# Redesigning an antibody against YazB

Our target was the HTH-type transcriptional regulator YazB, from Bacillales: MEKFDLAPRIRAFRKLKGYTQTELAEKMGVSVSIIGAIERGTRHADAKTLNRIAEVLGLDPDEIGTPGSARKEWNS

We started from this antibody Fv, with each chain numbered sequentially: VH: QVQLQQSGAELVKPGASVKLSCKASGYTFTSRSMNWVRQRPEQGLEWIGWIYPRSGSTQYNEKFKGKATLTTDTSSSTAYMQLSRLTSEDSAVYFCARNSFPGGLAYWGQGTLVTVSA VL: DIVMTQSPATLSVTPGDRVSLSCRASQSIRIAVHWYQQKSHESPRLLIKYAKMLASGIPSRFSGSGSGSDFTLSINSVEPEDVGVYYCQNDFTKLRTFGAGTKLELK

Every structure and outcome here was computed, so treat them as plausible predictions that await measurement.

## Step 1: heavy-chain R32Y + N99A

We began with heavy-chain R32Y + N99A, which was predicted to be very harmful. R32 had formed salt bridges with the target's D62 and E73, and N99 had hydrogen-bonded to its D60. The variant could not be placed reliably, perhaps because tyrosine lacks the positive charge and alanine the polar side chain that suited those acids.

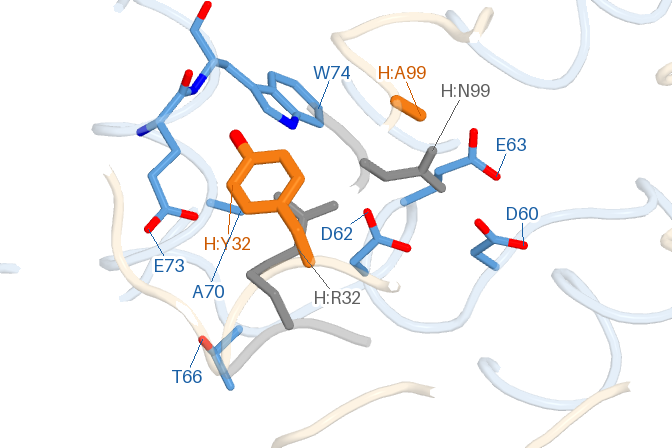
Heavy-chain R32Y + N99A, with old side chains gray, new ones orange, and target residues, including D60, D62 and E73, blue. Throughout, dashed lines are the polar contacts of just the one model drawn; some don't hold up in repeat predictions, and the text doesn't count them.

## Step 2: light-chain R96H

On its own, light-chain R96H was predicted to be harmful. The arginine had made a salt bridge with target D60, and with histidine no dependable complex emerged. Shorter and mostly uncharged, histidine was probably a poor partner for that aspartate.

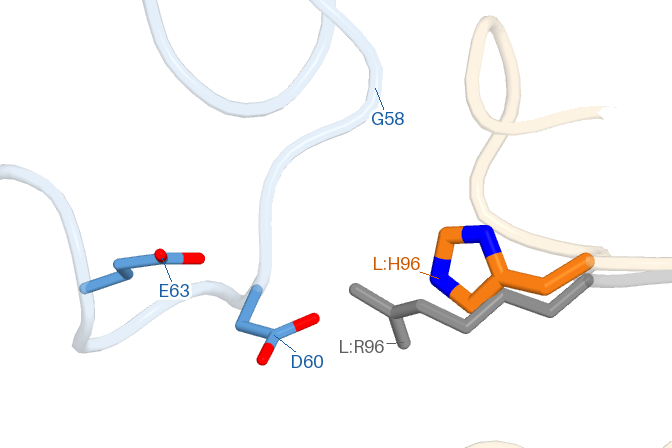
Light-chain R96H beside target G58, D60 and E63.

## Step 3: heavy-chain N99M + light-chain R96F

Next came heavy-chain N99M + light-chain R96F, predicted to be severely harmful. Both original side chains had engaged target D60. The new binding geometry was uncertain, but hydrophobic replacements would presumably leave that carboxylate short of polar partners.

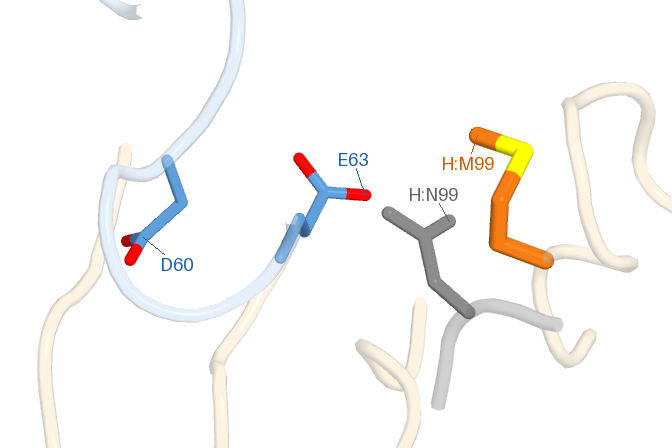
Heavy-chain N99M with target D60 and E63.

## Step 4: heavy-chain S31N + S33R

Heavy-chain S31N + S33R was predicted to be harmful. Position 31 stayed marginal, while position 33 lost its backbone hydrogen bond to target D62, and its new arginine only grazed target D60 and E63. Heavy-chain N99 also let go of D60. So nearby acids did not guarantee a salt bridge, perhaps because arginine was too bulky here.

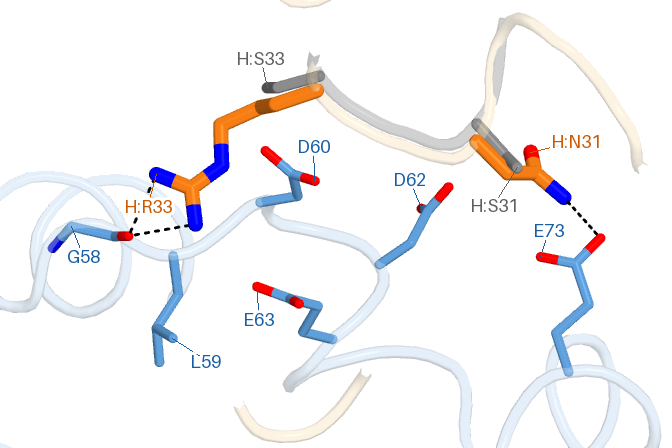
Heavy-chain S31N + S33R near target D60, D62, E63 and E73, with the old binder overlaid on the new pose.

## Step 5: light-chain D91R

The charge reversal light-chain D91R was predicted to be helpful. The aspartate had offered a backbone hydrogen bond to target K17. Arginine kept it, bonded to the backbone of target G58, and formed salt bridges with target D60 and E63. Those gains apparently outweighed the like charge of K17 nearby and the loss of light-chain R30's bridge to target E23. We carried D91R forward.

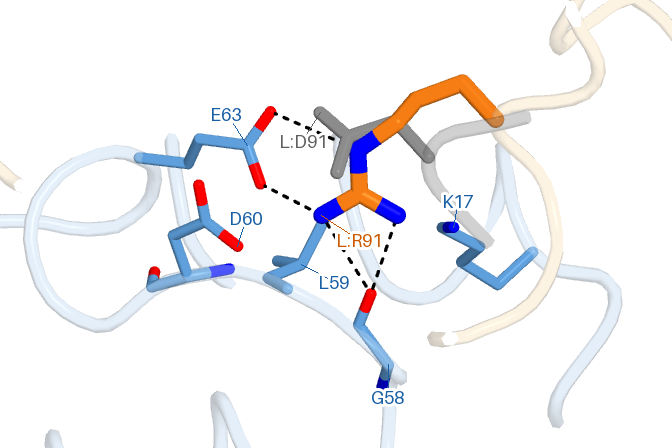
Light-chain D91R among target K17, G58, D60 and E63.

## Step 6: heavy-chain S33A

Against this new baseline, heavy-chain S33A was predicted to be harmless, with no real gain. The hydrogen bond to target D62 came from the backbone, so it survived, and the serine hydroxyl seemed dispensable. The replacement was not kept.

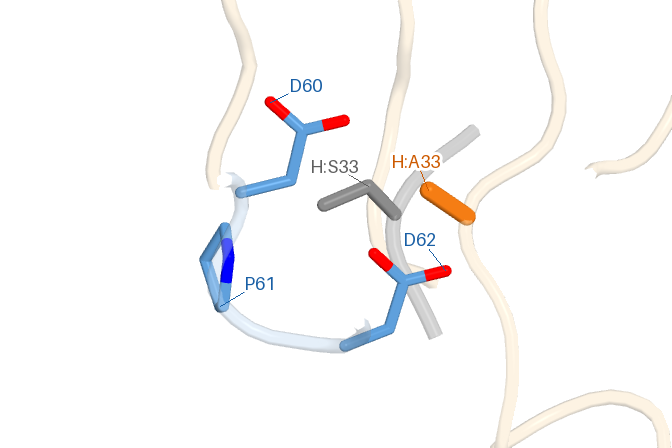
Heavy-chain S33A next to target D60, P61 and D62.

## Step 7: heavy-chain P102R + light-chain Y50F

Together, heavy-chain P102R + light-chain Y50F were predicted to be harmful. Proline had rested against target F13, which arginine hardly reached. The new phenylalanine kept tyrosine's contact with target L16 and added F13. A flexible, charged side chain may have suited this hydrophobic patch poorly, though neither replacement was tested alone.

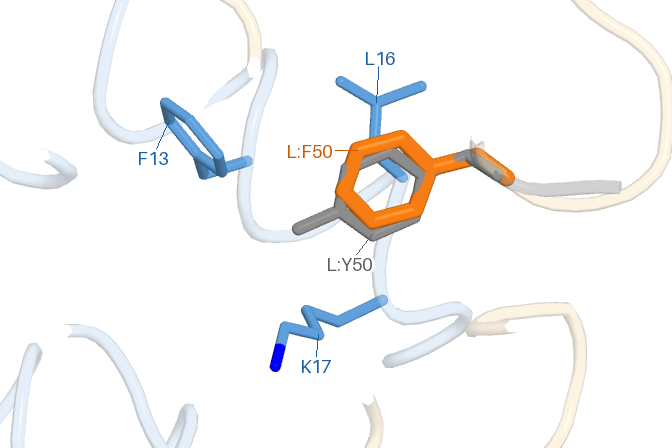
Light-chain Y50F with target F13, L16 and K17, the old binder superimposed on the new pose.

## Step 8: heavy-chain N99R + light-chain R30D

Heavy-chain N99R + light-chain R30D was predicted to be very harmful. Yet position 99 traded its hydrogen bond for salt bridges with target D60, D62 and E63. What offset them? Light-chain position 30 lost its packing against target G18, and heavy-chain R32 lost contacts with target D62, E73 and S76. Either replacement could have been responsible.

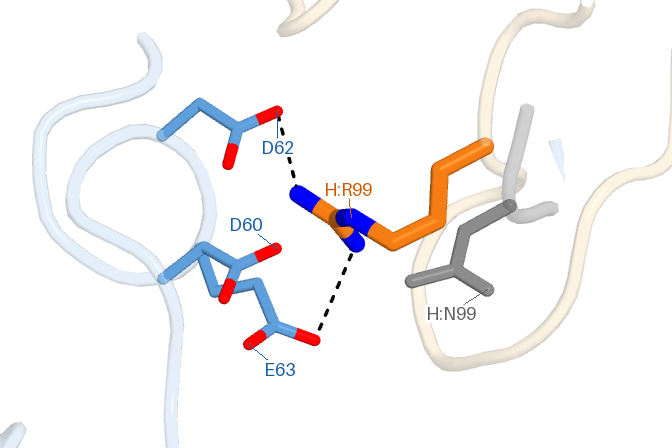
Heavy-chain N99R facing target D60, D62 and E63.

## Step 9: heavy-chain T28S + S31G

Trimming side chains with heavy-chain T28S + S31G was predicted to be harmless, leaving things about level. Position 28 lost its side-chain hydrogen bond to target E73 but kept the backbone one, and position 31 remained peripheral. These side chains probably contributed little, and the best design so far stood.

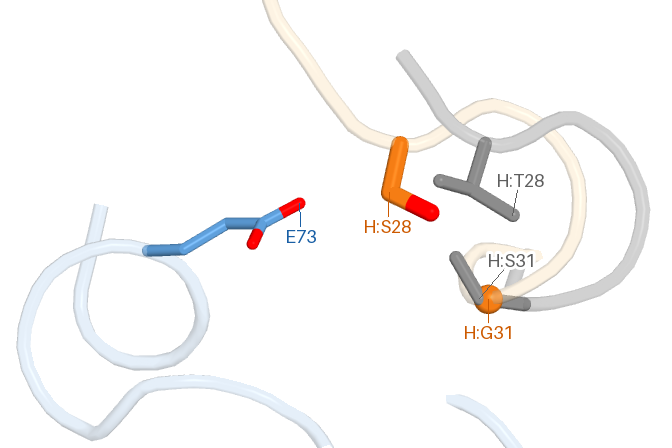
Heavy-chain T28S + S31G near target E73.

## Step 10: heavy-chain R98H + light-chain R30D

The pair heavy-chain R98H + light-chain R30D was predicted to be strongly harmful. R98 had hydrogen-bonded to the backbone of target S76, while R30 had lain against target G18. Removing positive charge may have mattered, but there was no trustworthy structure to explain the result.

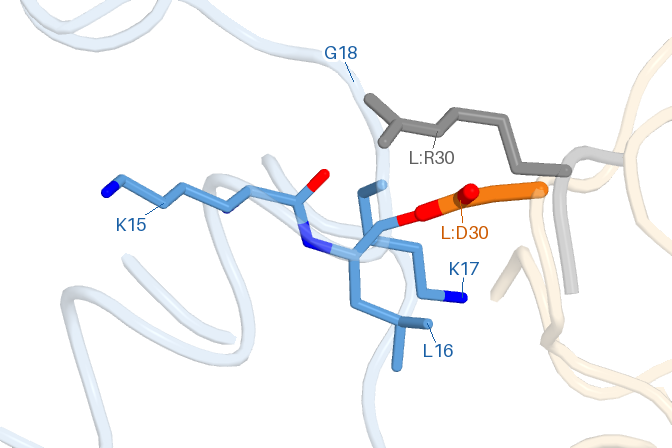
Light-chain R30D near target K17 and G18, with the variant laid onto the earlier design's pose.

## Step 11: heavy-chain Y27W + light-chain R30K

Heavy-chain Y27W + light-chain R30K was predicted to be harmless, though no improvement. Either aromatic ring merely brushed target E73. Lysine kept the packing against target G18, bonded to its backbone, and added contact with target K17 and a salt bridge to target E23. The contacts did not explain why these additions brought no benefit, and we kept neither replacement.

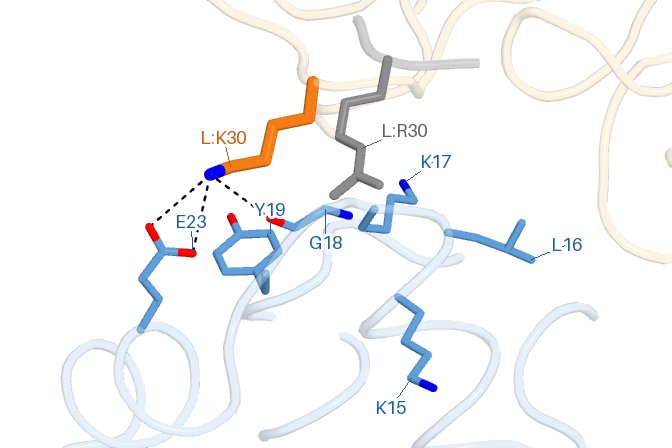
Light-chain R30K alongside target K17, G18, Y19 and E23.

## Step 12: light-chain R91D + R96K

Light-chain R91D + R96K was predicted to be harmful. The restored aspartate paired with target K17, but gave up the bridges to target D60 and E63 and sat near E63's negative charge. Lysine at 96 preserved a bridge to D60, while approaching the positive K17. Given step 5, undoing D91R probably explained at least part of the decline.

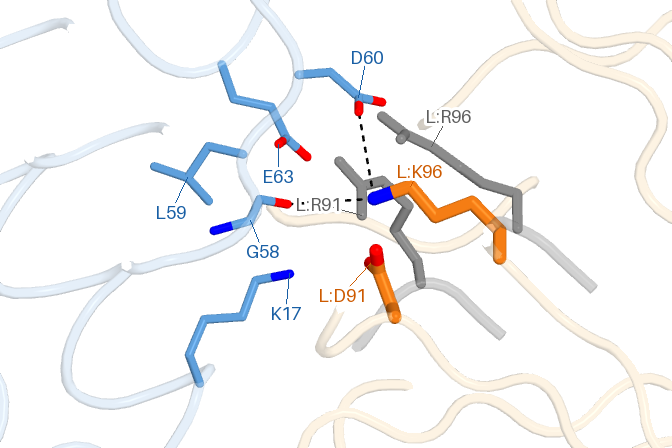
Light-chain R91D + R96K with target K17, G58, D60 and E63.

## Step 13: heavy-chain R98S + light-chain R96V

Then came heavy-chain R98S + light-chain R96V, predicted to be very harmful. The arginines had reached the backbone of target S76 and the carboxylate of target D60, respectively. No convincing complex was obtained, plausibly because serine and valine have neither that reach nor that charge.

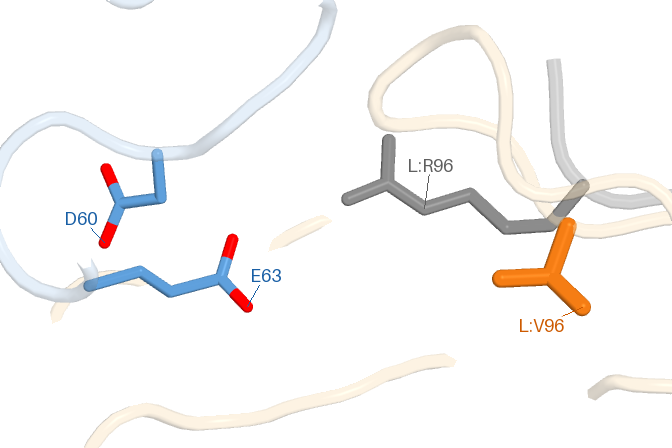
Light-chain R96V beside target D60 and E63.

## Step 14: heavy-chain N99K + light-chain R30D

Heavy-chain N99K + light-chain R30D was predicted to be severely harmful. The original residues had contacted target D60 and G18, and the new arrangement was too uncertain to interpret. Notice that R30D also featured in steps 8 and 10. That made it a suspect, although it always came with another replacement.

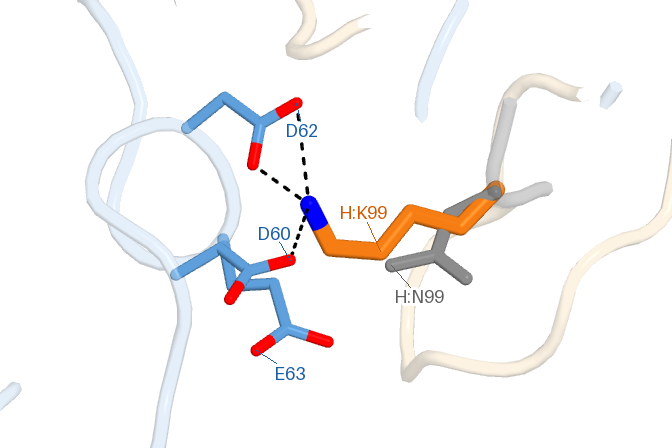
Heavy-chain N99K with target D60, D62 and E63.

## Step 15: heavy-chain N99Q + light-chain F92L

The combination heavy-chain N99Q + light-chain F92L was predicted to be helpful. Glutamine kept the hydrogen bond to target D60, added one to target D62 and settled against target E63. Leucine retained phenylalanine's contacts with target K17 and also met target Y19, while light-chain R30 regained its bridge to target E23. A longer neutral amide may have fitted the acidic patch better, but the credit could not be divided. Both replacements joined the best design so far.

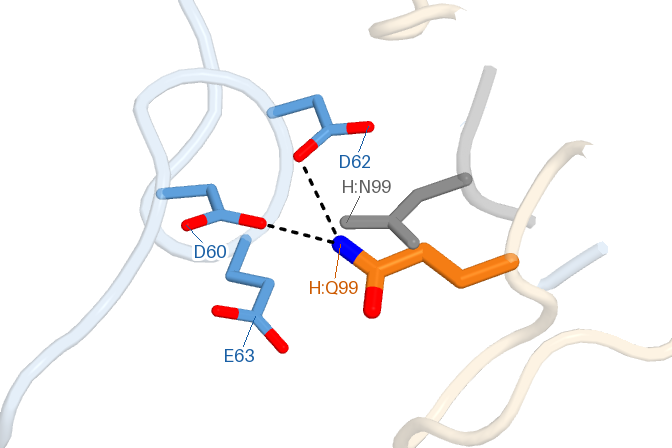
Heavy-chain N99Q beside target D60, D62 and E63.

## Step 16: light-chain I31L + K94T

Light-chain I31L + K94T was predicted to be helpful. Position 31 stayed against target G18 and exchanged packing with target L16 for a backbone-to-backbone hydrogen bond with target K17. Position 94 gave up a salt bridge to target E55 and contact with target G58. It instead hydrogen-bonded to target D60, as heavy-chain W50 stopped doing so. Perhaps the new bonds were worth more than a flexible lysine's salt bridge. We kept both replacements.

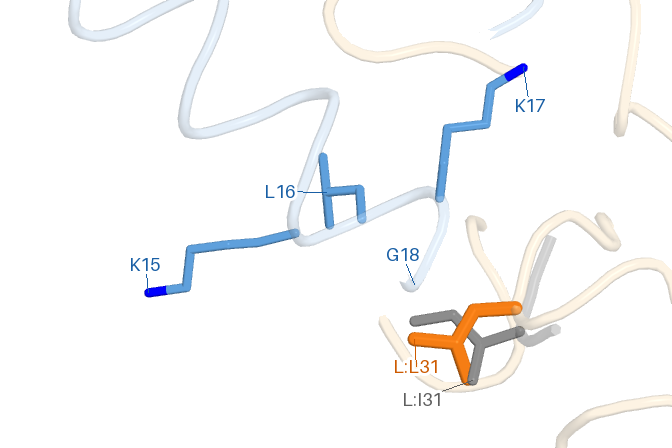
Light-chain I31L next to target L16, K17 and G18.

## What YazB wants from a binder

The best design overall was this: VH: QVQLQQSGAELVKPGASVKLSCKASGYTFTSRSMNWVRQRPEQGLEWIGWIYPRSGSTQYNEKFKGKATLTTDTSSSTAYMQLSRLTSEDSAVYFCARQSFPGGLAYWGQGTLVTVSA VL: DIVMTQSPATLSVTPGDRVSLSCRASQSIRLAVHWYQQKSHESPRLLIKYAKMLASGIPSRFSGSGSGSDFTLSINSVEPEDVGVYYCQNRLTTLRTFGAGTKLELK

It carried heavy-chain N99Q and light-chain I31L + D91R + F92L + K94T. It was predicted to be far better than the start, and its interface was modelled with confidence.

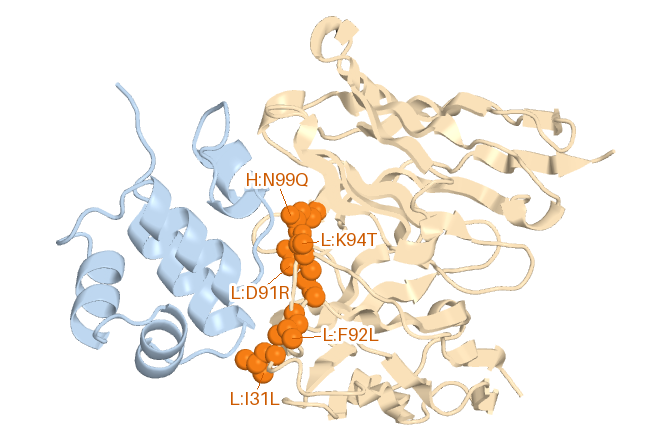
The whole final complex, with the target pale blue, the binder pale orange and side chains that differ from the start as orange spheres.

Above all, the predictions favored well-placed partners for the target's acidic D60, D62 and E63. That meant arginines at light-chain 91 and 96, the side chains best supported by single replacements, accompanied by a neutral amide at heavy-chain 99 and a hydroxyl at light-chain 94. Heavy-chain R32 and R98 held the target's C-terminal end.

The favored design also covered target F13, L16 and W74 with rings, using heavy-chain F101 and P102 and light-chain Y50. Around target K17 and G18, leucines at light-chain 31 and 92 made backbone hydrogen bonds, and light-chain 30 seemed to accept arginine or lysine.

The predictions argued against giving up the arginines at light-chain 91 and 96. With less certainty, since these replacements came in pairs, they disfavored losing heavy-chain R32 or R98, placing an acid at light-chain 30, or making heavy-chain 99 nonpolar. Nor was positive charge welcome everywhere: designs that added it at heavy-chain 33, 99 or 102 all fared worse.